# Changing an antibody Fv against an acetyltransferase

The target was a GNAT-family acetyltransferase from Actinomadura madurae.

Target sequence: MSPASPHFCFVADADGGPVGFVTGMVGPIGLFENRAGRIEDLFVLPAHRRRGLATELVDAAVAELGRRGVVVYNVEVPHDWRAGLAFWRRRRHWKQDAVVFSRYD

Starting Fv, numbered sequentially along each chain: VH: QVQLVQSGAEVKKPGSSVKVSCKASGGTSDNYILSWVRQAPGQGLEWMGRILVSKDLTNYAQKFQGRVTITADKSTSTAYMELSSLRSEDTAVYYCARQDLSDKRVYELPMIVVWGQGTAVTVSS VL: DIQMTQSPSSLSASVGDRVTITCRASQSVHVFLSWYQQKPGKAPKLLIYAASTLQSGVPSRFSGSGSGTDFTLTITSLQPEDFATYYCQQYFTKVYTFGQGTKVEIK

Predicted structure:
Amino acid sequence: MSPASPHFCFVADADGGPVGFVTGMVGPIGLFENRAGRIEDLFVLPAHRRRGLATELVDAAVAELGRRGVVVYNVEVPHDWRAGLAFWRRRRHWKQDAVVFSRYD
Amino acid sequence: QVQLVQSGAEVKKPGSSVKVSCKASGGTSDNYILSWVRQAPGQGLEWMGRILVSKDLTNYAQKFQGRVTITADKSTSTAYMELSSLRSEDTAVYYCARQDLSDKRVYELPMIVVWGQGTAVTVSS
Amino acid sequence: DIQMTQSPSSLSASVGDRVTITCRASQSVHVFLSWYQQKPGKAPKLLIYAASTLQSGVPSRFSGSGSGTDFTLTITSLQPEDFATYYCQQYFTKVYTFGQGTKVEIK
């Protein structure tokens, strides 16, 4: 049996077909070593949006990160993704904490 | 835990039909997908269709639409694939494959796919 | 139906080599892609699902990446038991599709 993966994936299903997902991981982020959690991807098919699936997926991911004992929960939201920013800004326990600058070579 | 045992090898003539069975043991739920996949000698895997057993919902690959029928009998935990109007190019090993689903709308499971042992079907004159 | 195209169709490599296999979908399948390994005379074995999630019991030298239309399976240090044919499969739609396969031969 392999060691537990630092990654996870939750799926929203409709009649045996995926309609949404969330991925995340536990890993070192700055001074938190392996006690930091990150939600990496969150997606719901357009036809299935506004039915609470994104909230259910995030709640599952947060619960899993909590079960893994993280002390900080992060998500990175692209600055030009308006719907994603609106979604995360509405969540009471999440605050915009930092800005990421990227360099591509 | 779930094991899939398929019916035995078959030799068929062109124009006839074949019905292959796939019996499950060890399962506790009817909330699963059962797919049929074939593989001609020396060739790749070819997905044929599936059934969502709990809802009796089927989906077929376009290539087999009209020739394949997938059914399931919950009382015997057995699924069936029937392929009609057989031709020599239908000679292949036919596999069943099972993927269990959760009753929850959102879930995390290890994706577990169980395969049957395969059923050789030979179509010859 | 969504077409899945693998590259290369076959390759030869030595034990210890890094092997990369690609899979391209004719339309986005998001992360709903799996990788299978098949040895002669055996049923396929699931290696990776959700594009990058390793199935339990699969060695860590296997990894998957990608989303949308372009996906990669990597074996970081090829072992003798890795001689096999590898298939990608999309399961975004309810009509699943396999790639044509990539045969990996050990030199």
């Amino acid at each position: 049996m392999s060691p537990a993966s630092p990654h996870f994936c939750f799926v929203a299903d409709a009649d045996g077909g995926p309609v949404g997902f969330v991925t995340g991981m536990v890993g070192p982020i700055g001074l938190f070593e392996n006690r930091a959690g990150r939600i990496e991807d969150l997606f719901v098919l357009p036809a299935h949006r506004r039915r609470g699936l994104a909230t259910e997926l995030v709640d599952a991911a947060v619960a899993e990160l909590g079960r893994r004992g993280v002390v900080v929960y992060n998500v990175e939201v692209p600055h030009d993704w308006r719907a994603g920013l609106a979604f995360w800004r509405r969540r009471r326990h999440w605050k915009q904490d930092a800005v990421v600058f990227s360099r591509y070579d | 835990q779930v094991q899939l045992v398929q019916s035995g090898a078959e030799v068929k003539k062109p124009g006839s039909s074949v019905k292959v069975s796939c019996k499950a043991s060890g399962g506790t739920s009817d909330n699963y997908i059962l797919s049929w996949v074939r593989q001609a000698p020396g060739q790749g895997l070819e997905w044929m269709g599936r059934i969502l057993v709990s809802k009796d919902l089927t989906n077929y690959a376009q290539k087999f639409q009209g020739r394949v029928t997938i059914t399931a009998d919950k009382s015997t935990s057995t699924a069936y694939m029937e392929l009609s109007s057989l031709r020599s190019e239908d000679t292949a090993v036919y596999y069943c494959a099972r993927q269990d689903l959760s009753d929850k709308r959102v879930y995390e499971l290890p994706m577990i796919v169980v395969w049957g042992q395969g059923t050789a079907v030979t179509v010859s004159s | 139906d969504i077409q899945m195209t693998q590259s290369p169709s076959s390759l030869s490599a030595s034990v210890g080599d890094r092997v990369t296999i690609t899979c391209r979908a004719s339309q986005s399948v998001h992360v709903f892609l799996s990788w299978y390994q098949q040895k002669p005379g055996k049923a396929p074995k699931l290696l990776i699902y959700a594009a990058s999630t390793l199935q339990s019991g699969v060695p860590s030298r296997f990894s998957g990446s990608g989303s949308g239309t372009d996906f990669t399976l990597t074996i970081t240090s090829l072992q003798p038991e890795d001689f096999a044919t590898y298939y990608c499969q999309q399961y975004f739609t309810k009509v699943y599709t396999f790639g044509q396969g990539t045969k990996v031969e050990i030199k």

All structures and outcomes here were computed, and none was tested by experiment.

## Heavy-chain P110G and M111R

We begin with heavy-chain P110G and M111R, which ranked far worse than the starting design. Neither CDR-H3 residue had steadily touched the target, yet the variant could not be placed reliably. Added flexibility or charge may have disturbed the loop.

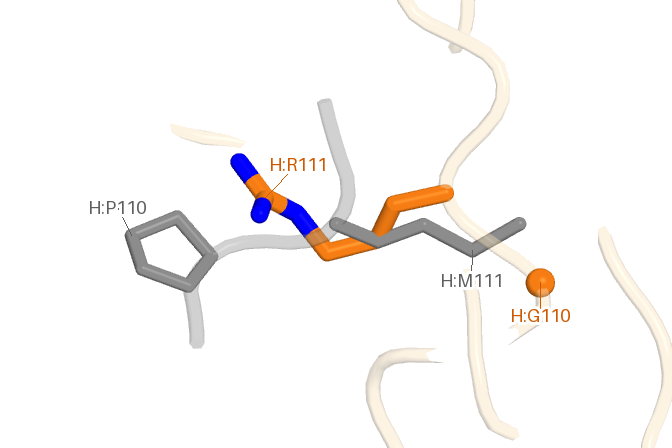
Heavy-chain P110G and M111R on the earlier pose, with old side chains gray, new ones orange and no target residue (blue elsewhere) close enough to draw. Here and below, any dashes link polar atoms that lie close in one sampled model; the description keeps to bonds found in a majority of the models.

## Light-chain T53I

Light-chain T53I ranked better and became the working design. The CDR-L2 threonine had made no lasting contact, whereas isoleucine lay against target His7, Phe8 and Cys9. A larger, nonpolar side chain apparently suited this strand.

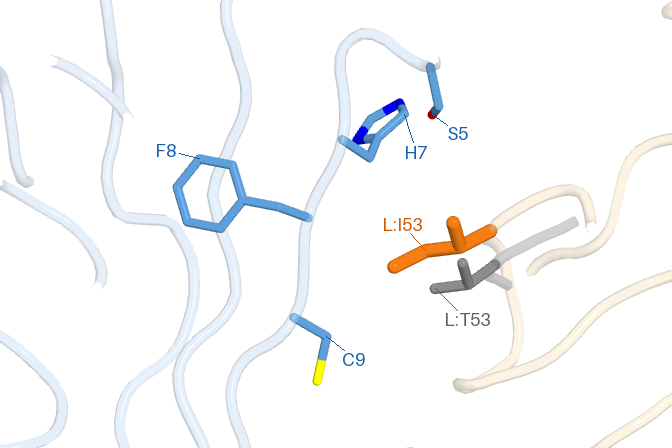
Light-chain T53I beside target His7, Phe8 and Cys9.

## Light-chain F32W

With light-chain F32W, predicted binding was much weaker. In CDR-L1, phenylalanine had rested on target Val11, Pro18 and Phe21. Tryptophan traded Val11 for Gly20, and light-chain His30 lost target Phe21. The bigger ring probably crowded this hydrophobic patch.

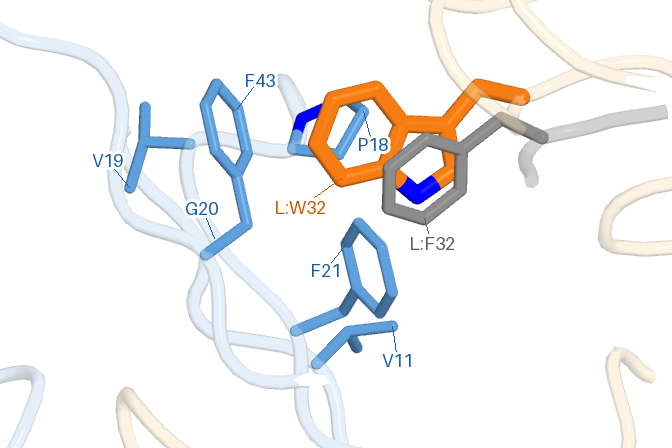
Light-chain F32W near target Val11, Pro18, Gly20 and Phe21.

## Heavy-chain P110T and light-chain S52K

Heavy-chain P110T with light-chain S52K scored above the working design, and both were carried forward. The lysine reached target His7, which serine had not, while heavy-chain position 110 still made no steady contact. Heavy-chain Arg105 and Tyr107 lost hydrogen bonds to target Asp13. Neither change could be credited alone.

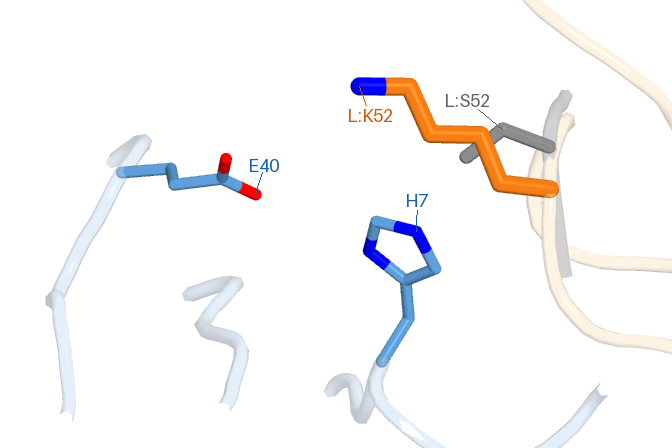
Light-chain S52K with target His7 and Glu40.

## Heavy-chain K55S and light-chain H30M

The next round, heavy-chain K55S with light-chain H30M, ranked about level and was not kept. Serine gave up the CDR-H2 lysine's salt bridge to target Asp15, while methionine covered target Phe21 and Phe43 as histidine had. Perhaps the bridge mattered little, or the changes offset each other.

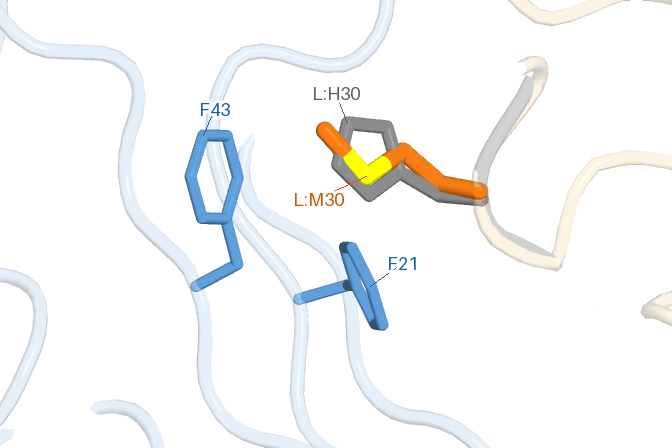
Light-chain H30M beside target Phe21 and Phe43.

## Heavy-chain V106K and light-chain Y96R

Heavy-chain V106K with light-chain Y96R was computed to be highly unfavorable. Valine had nestled against target Phe10, Glu56 and Leu57; lysine merely grazed Val11. Neighboring heavy-chain Arg105 lost its hold on target Arg51, Leu53 and Glu56. Light-chain position 96 only brushed target Gly16 either way, so I suspect the charge placed at a largely nonpolar site.

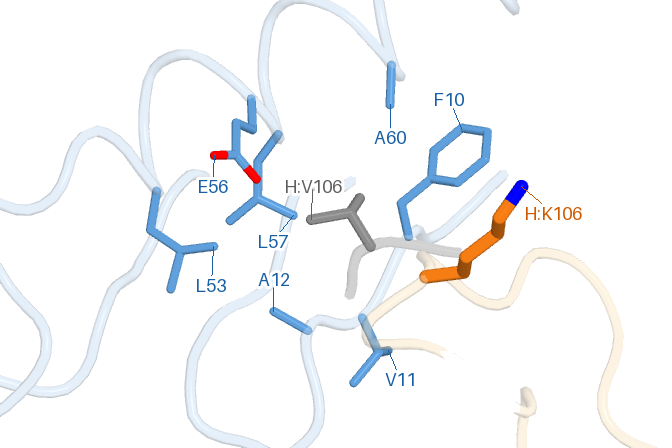
Heavy-chain V106K among target Phe10, Val11, Glu56 and Leu57.

## Heavy-chain R50H and light-chain A50M

Heavy-chain R50H and light-chain A50M together scored far below the working design. Arginine had hydrogen-bonded to the backbone of target Asp15 and Gly16. The shorter histidine did not, and heavy-chain Leu52, Lys55 and Leu57 also let go of Asp15. Methionine pressed on target Cys9, which alanine had hardly reached. Losing the grip on the target loop plausibly contributed.

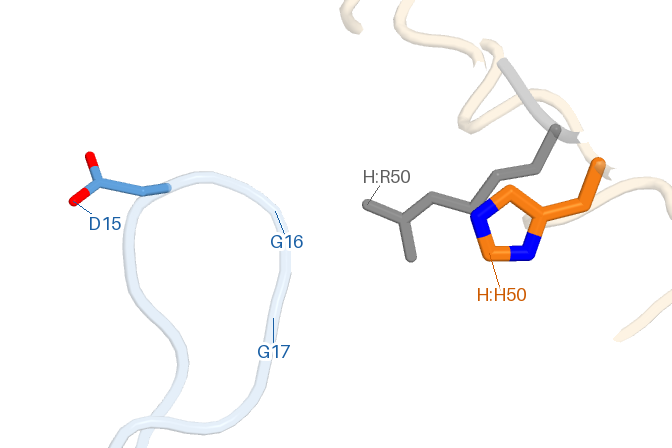
Heavy-chain R50H near target Asp15, Gly16 and Gly17.

## Heavy-chain L34I

Heavy-chain L34I left the ranking essentially unchanged and was set aside. Neither of these similar side chains in CDR-H1 steadily touched the target.

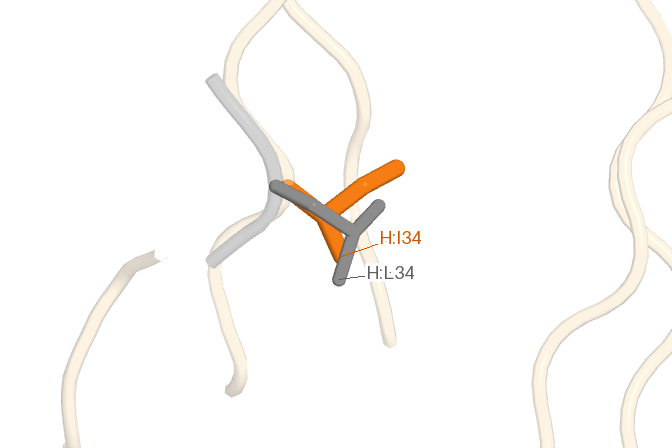
Heavy-chain L34I, with no target residue close enough to draw.

## Light-chain F32L and L54H

Light-chain F32L with L54H scored about even, so the working design stayed. Leucine at 32 kept target Pro18 but lost Val11 and Phe21, and histidine at 54 newly skimmed target Ser5. Light-chain Phe92 picked up target Leu45, and heavy-chain Arg105 regained its backbone bond to target Asp13, possibly compensating.

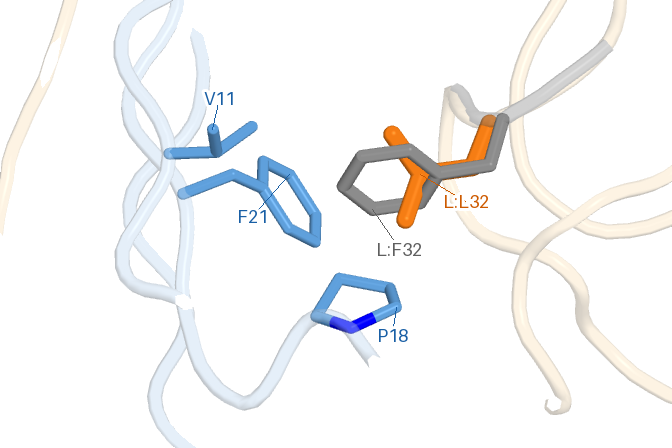
Light-chain F32L beside target Val11, Pro18 and Phe21.

## Heavy-chain L57R and L109R

Predicted binding was weaker with heavy-chain L57R and L109R. Arg57 replaced packing against target Asp15 with a salt bridge, and Arg109 bridged to target Asp13. Like leucine, Arg109 kept the backbone bond to target Cys9 and touched Val11, but it no longer packed against Cys9. Charged groups are costly to strip of water, so the bridges may not have repaid the lost packing.

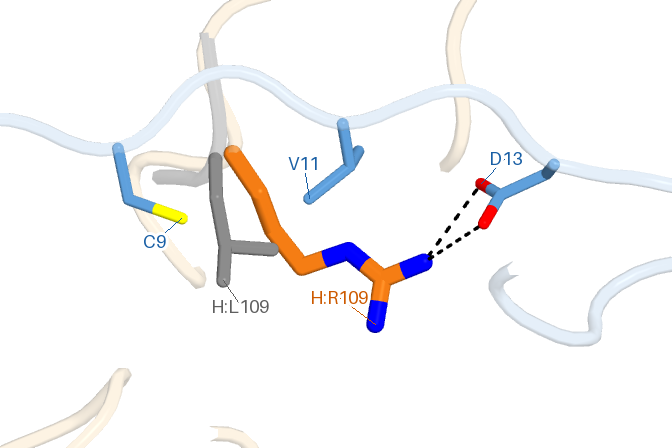
Heavy-chain L109R with target Cys9, Val11 and Asp13.

## Light-chain H30S and Y91S

Light-chain H30S with Y91S ranked far worse. Histidine had lain against target Phe21 and Phe43, while tyrosine had just reached target Pro18. With both rings gone, no dependable pose emerged. Lost packing or lost support for the loops could have been responsible.

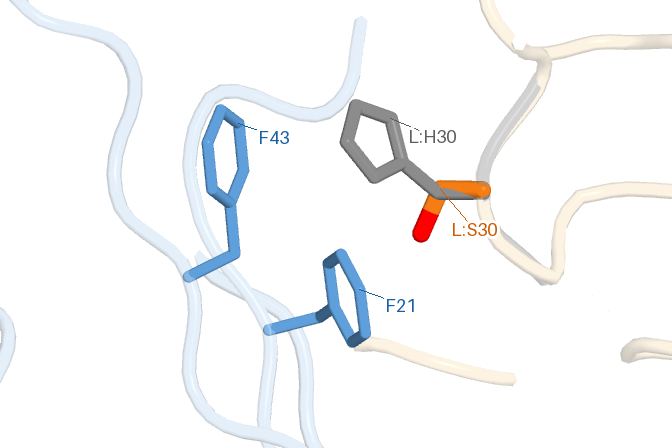
Light-chain H30S on the earlier pose, near target Phe21 and Phe43.

## Heavy-chain R105W

Heavy-chain R105W made little difference to predicted binding and was not adopted. Arginine had offered a salt bridge to target Glu56 and a hydrogen bond to the Arg51 backbone. Tryptophan dropped both, kept target Leu53 and added Ala12 and Val19. Nonpolar packing seemingly stood in for polar bonds.

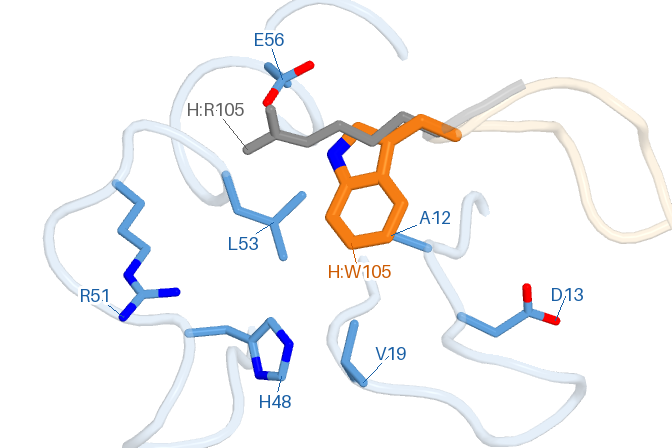
Heavy-chain R105W among target Ala12, Val19, Arg51, Leu53 and Glu56.

## Heavy-chain D56G and T110D

Heavy-chain D56G with T110D ranked alongside the working design without replacing it. Neither position held the target before or after. Heavy-chain Arg50 and Arg105 lost packing against target Gly16 and Leu53, respectively, at no evident cost.

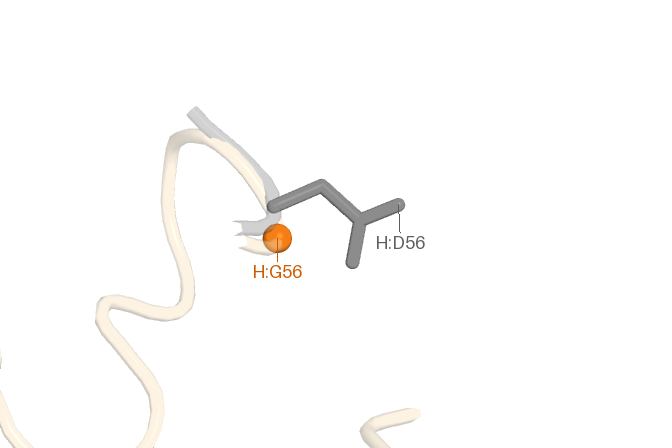
Heavy-chain D56G, with no target residue within drawing range.

## Heavy-chain R50D and light-chain F32L

Heavy-chain R50D with light-chain F32L scored below the working design. Aspartate lost arginine's bonds to the backbone of target Asp15 and Gly16, and light-chain Lys94 slipped off that loop too. Leucine again kept only target Pro18. Since F32L had been tolerated in another pairing, losing the arginine was the likelier cause.

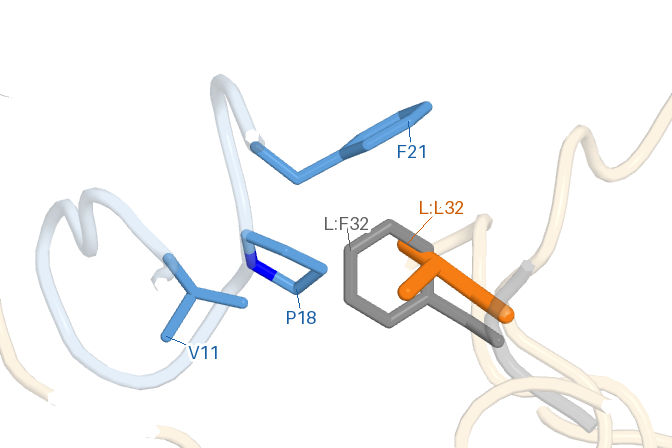
Light-chain F32L near target Val11, Pro18 and Phe21.

## Light-chain A50Y and K52L

Light-chain A50Y with K52L was computed to be strongly unfavorable. Tyrosine leaned on target Cys9, but leucine lost lysine's contact with target His7. Heavy-chain Leu109 came off target Val11, and light-chain Val31 off target Thr23. The bulky ring may have wedged the surfaces apart.

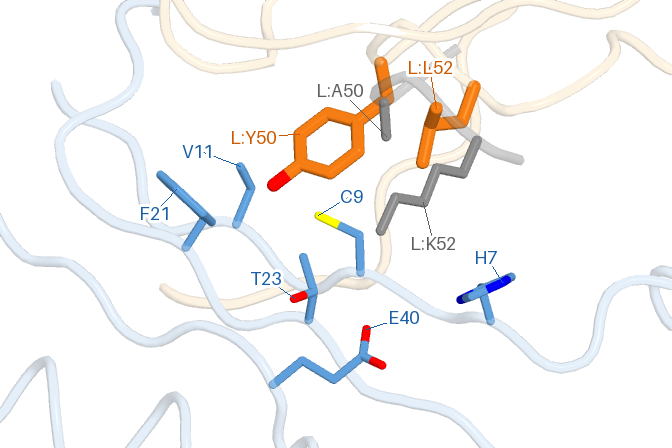
Light-chain A50Y and K52L near target His7, Cys9, Val11 and Thr23.

## Light-chain Y96M

Light-chain Y96M ranked much the same and was left behind. The CDR-L3 tyrosine had scarcely met target Gly16, and methionine made no steady contact, so there seemed little to lose.

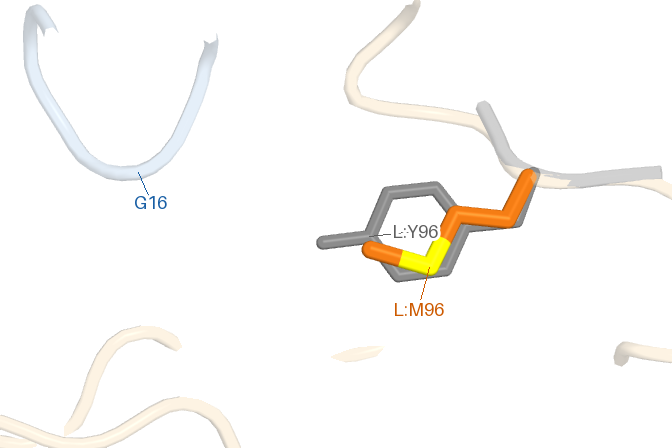
Light-chain Y96M near target Gly16.

## Light-chain K94R

With light-chain K94R, predicted binding was about unchanged, and the working design stood. Lysine had rested on target Asp15 and Gly17. Arginine kept Gly17 and hydrogen-bonded to the backbone of target Ala14 and Asp15, with no clear benefit.

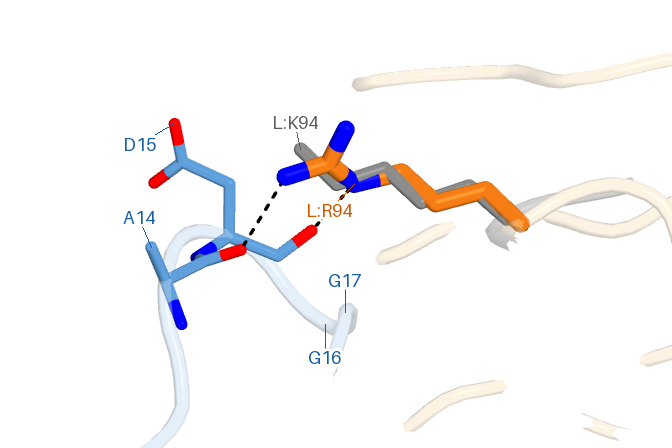
Light-chain K94R with target Ala14, Asp15 and Gly17.

## The final design

The best design carried heavy-chain P110T and light-chain S52K and T53I. It ranked far better than the start, with a confidently predicted interface.

Final sequence: VH: QVQLVQSGAEVKKPGSSVKVSCKASGGTSDNYILSWVRQAPGQGLEWMGRILVSKDLTNYAQKFQGRVTITADKSTSTAYMELSSLRSEDTAVYYCARQDLSDKRVYELTMIVVWGQGTAVTVSS VL: DIQMTQSPSSLSASVGDRVTITCRASQSVHVFLSWYQQKPGKAPKLLIYAAKILQSGVPSRFSGSGSGTDFTLTITSLQPEDFATYYCQQYFTKVYTFGQGTKVEIK

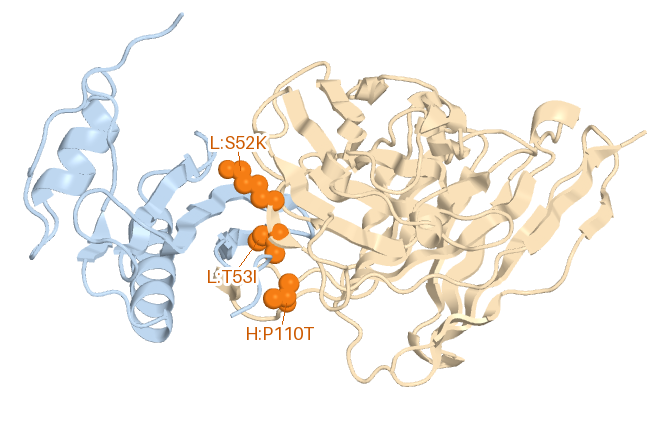
The final complex, with the target pale blue, the binder pale orange and changed side chains as orange spheres.

## What the target wanted

Along the target strand from His7 to Val11, the predictions favored nonpolar packing and backbone pairing. Light-chain Ile53 was the only gain isolated to one change, and neighboring Lys52 arrived in a favorable pair. Heavy-chain Tyr107 and Leu109 supplied the backbone bonds.

Against the target helix, they favored a compact hydrophobic residue at heavy-chain 106, while heavy-chain 105 accepted arginine or tryptophan. At target Asp15 and Gly16, they favored heavy-chain Arg50, a long hydrogen-bond donor. Around target Pro18, Phe21 and Phe43, they favored moderately sized packing residues: histidine or methionine at light-chain 30, and phenylalanine or possibly leucine at light-chain 32.

The clearest thing to avoid was tryptophan at light-chain 32. Judging only from paired changes, the predictions also disfavored bulk at light-chain 50, serines at light-chain 30 and 91, glycine and arginine at heavy-chain 110 and 111, and positive charges replacing the hydrophobic heavy-chain residues 57, 106 and 109.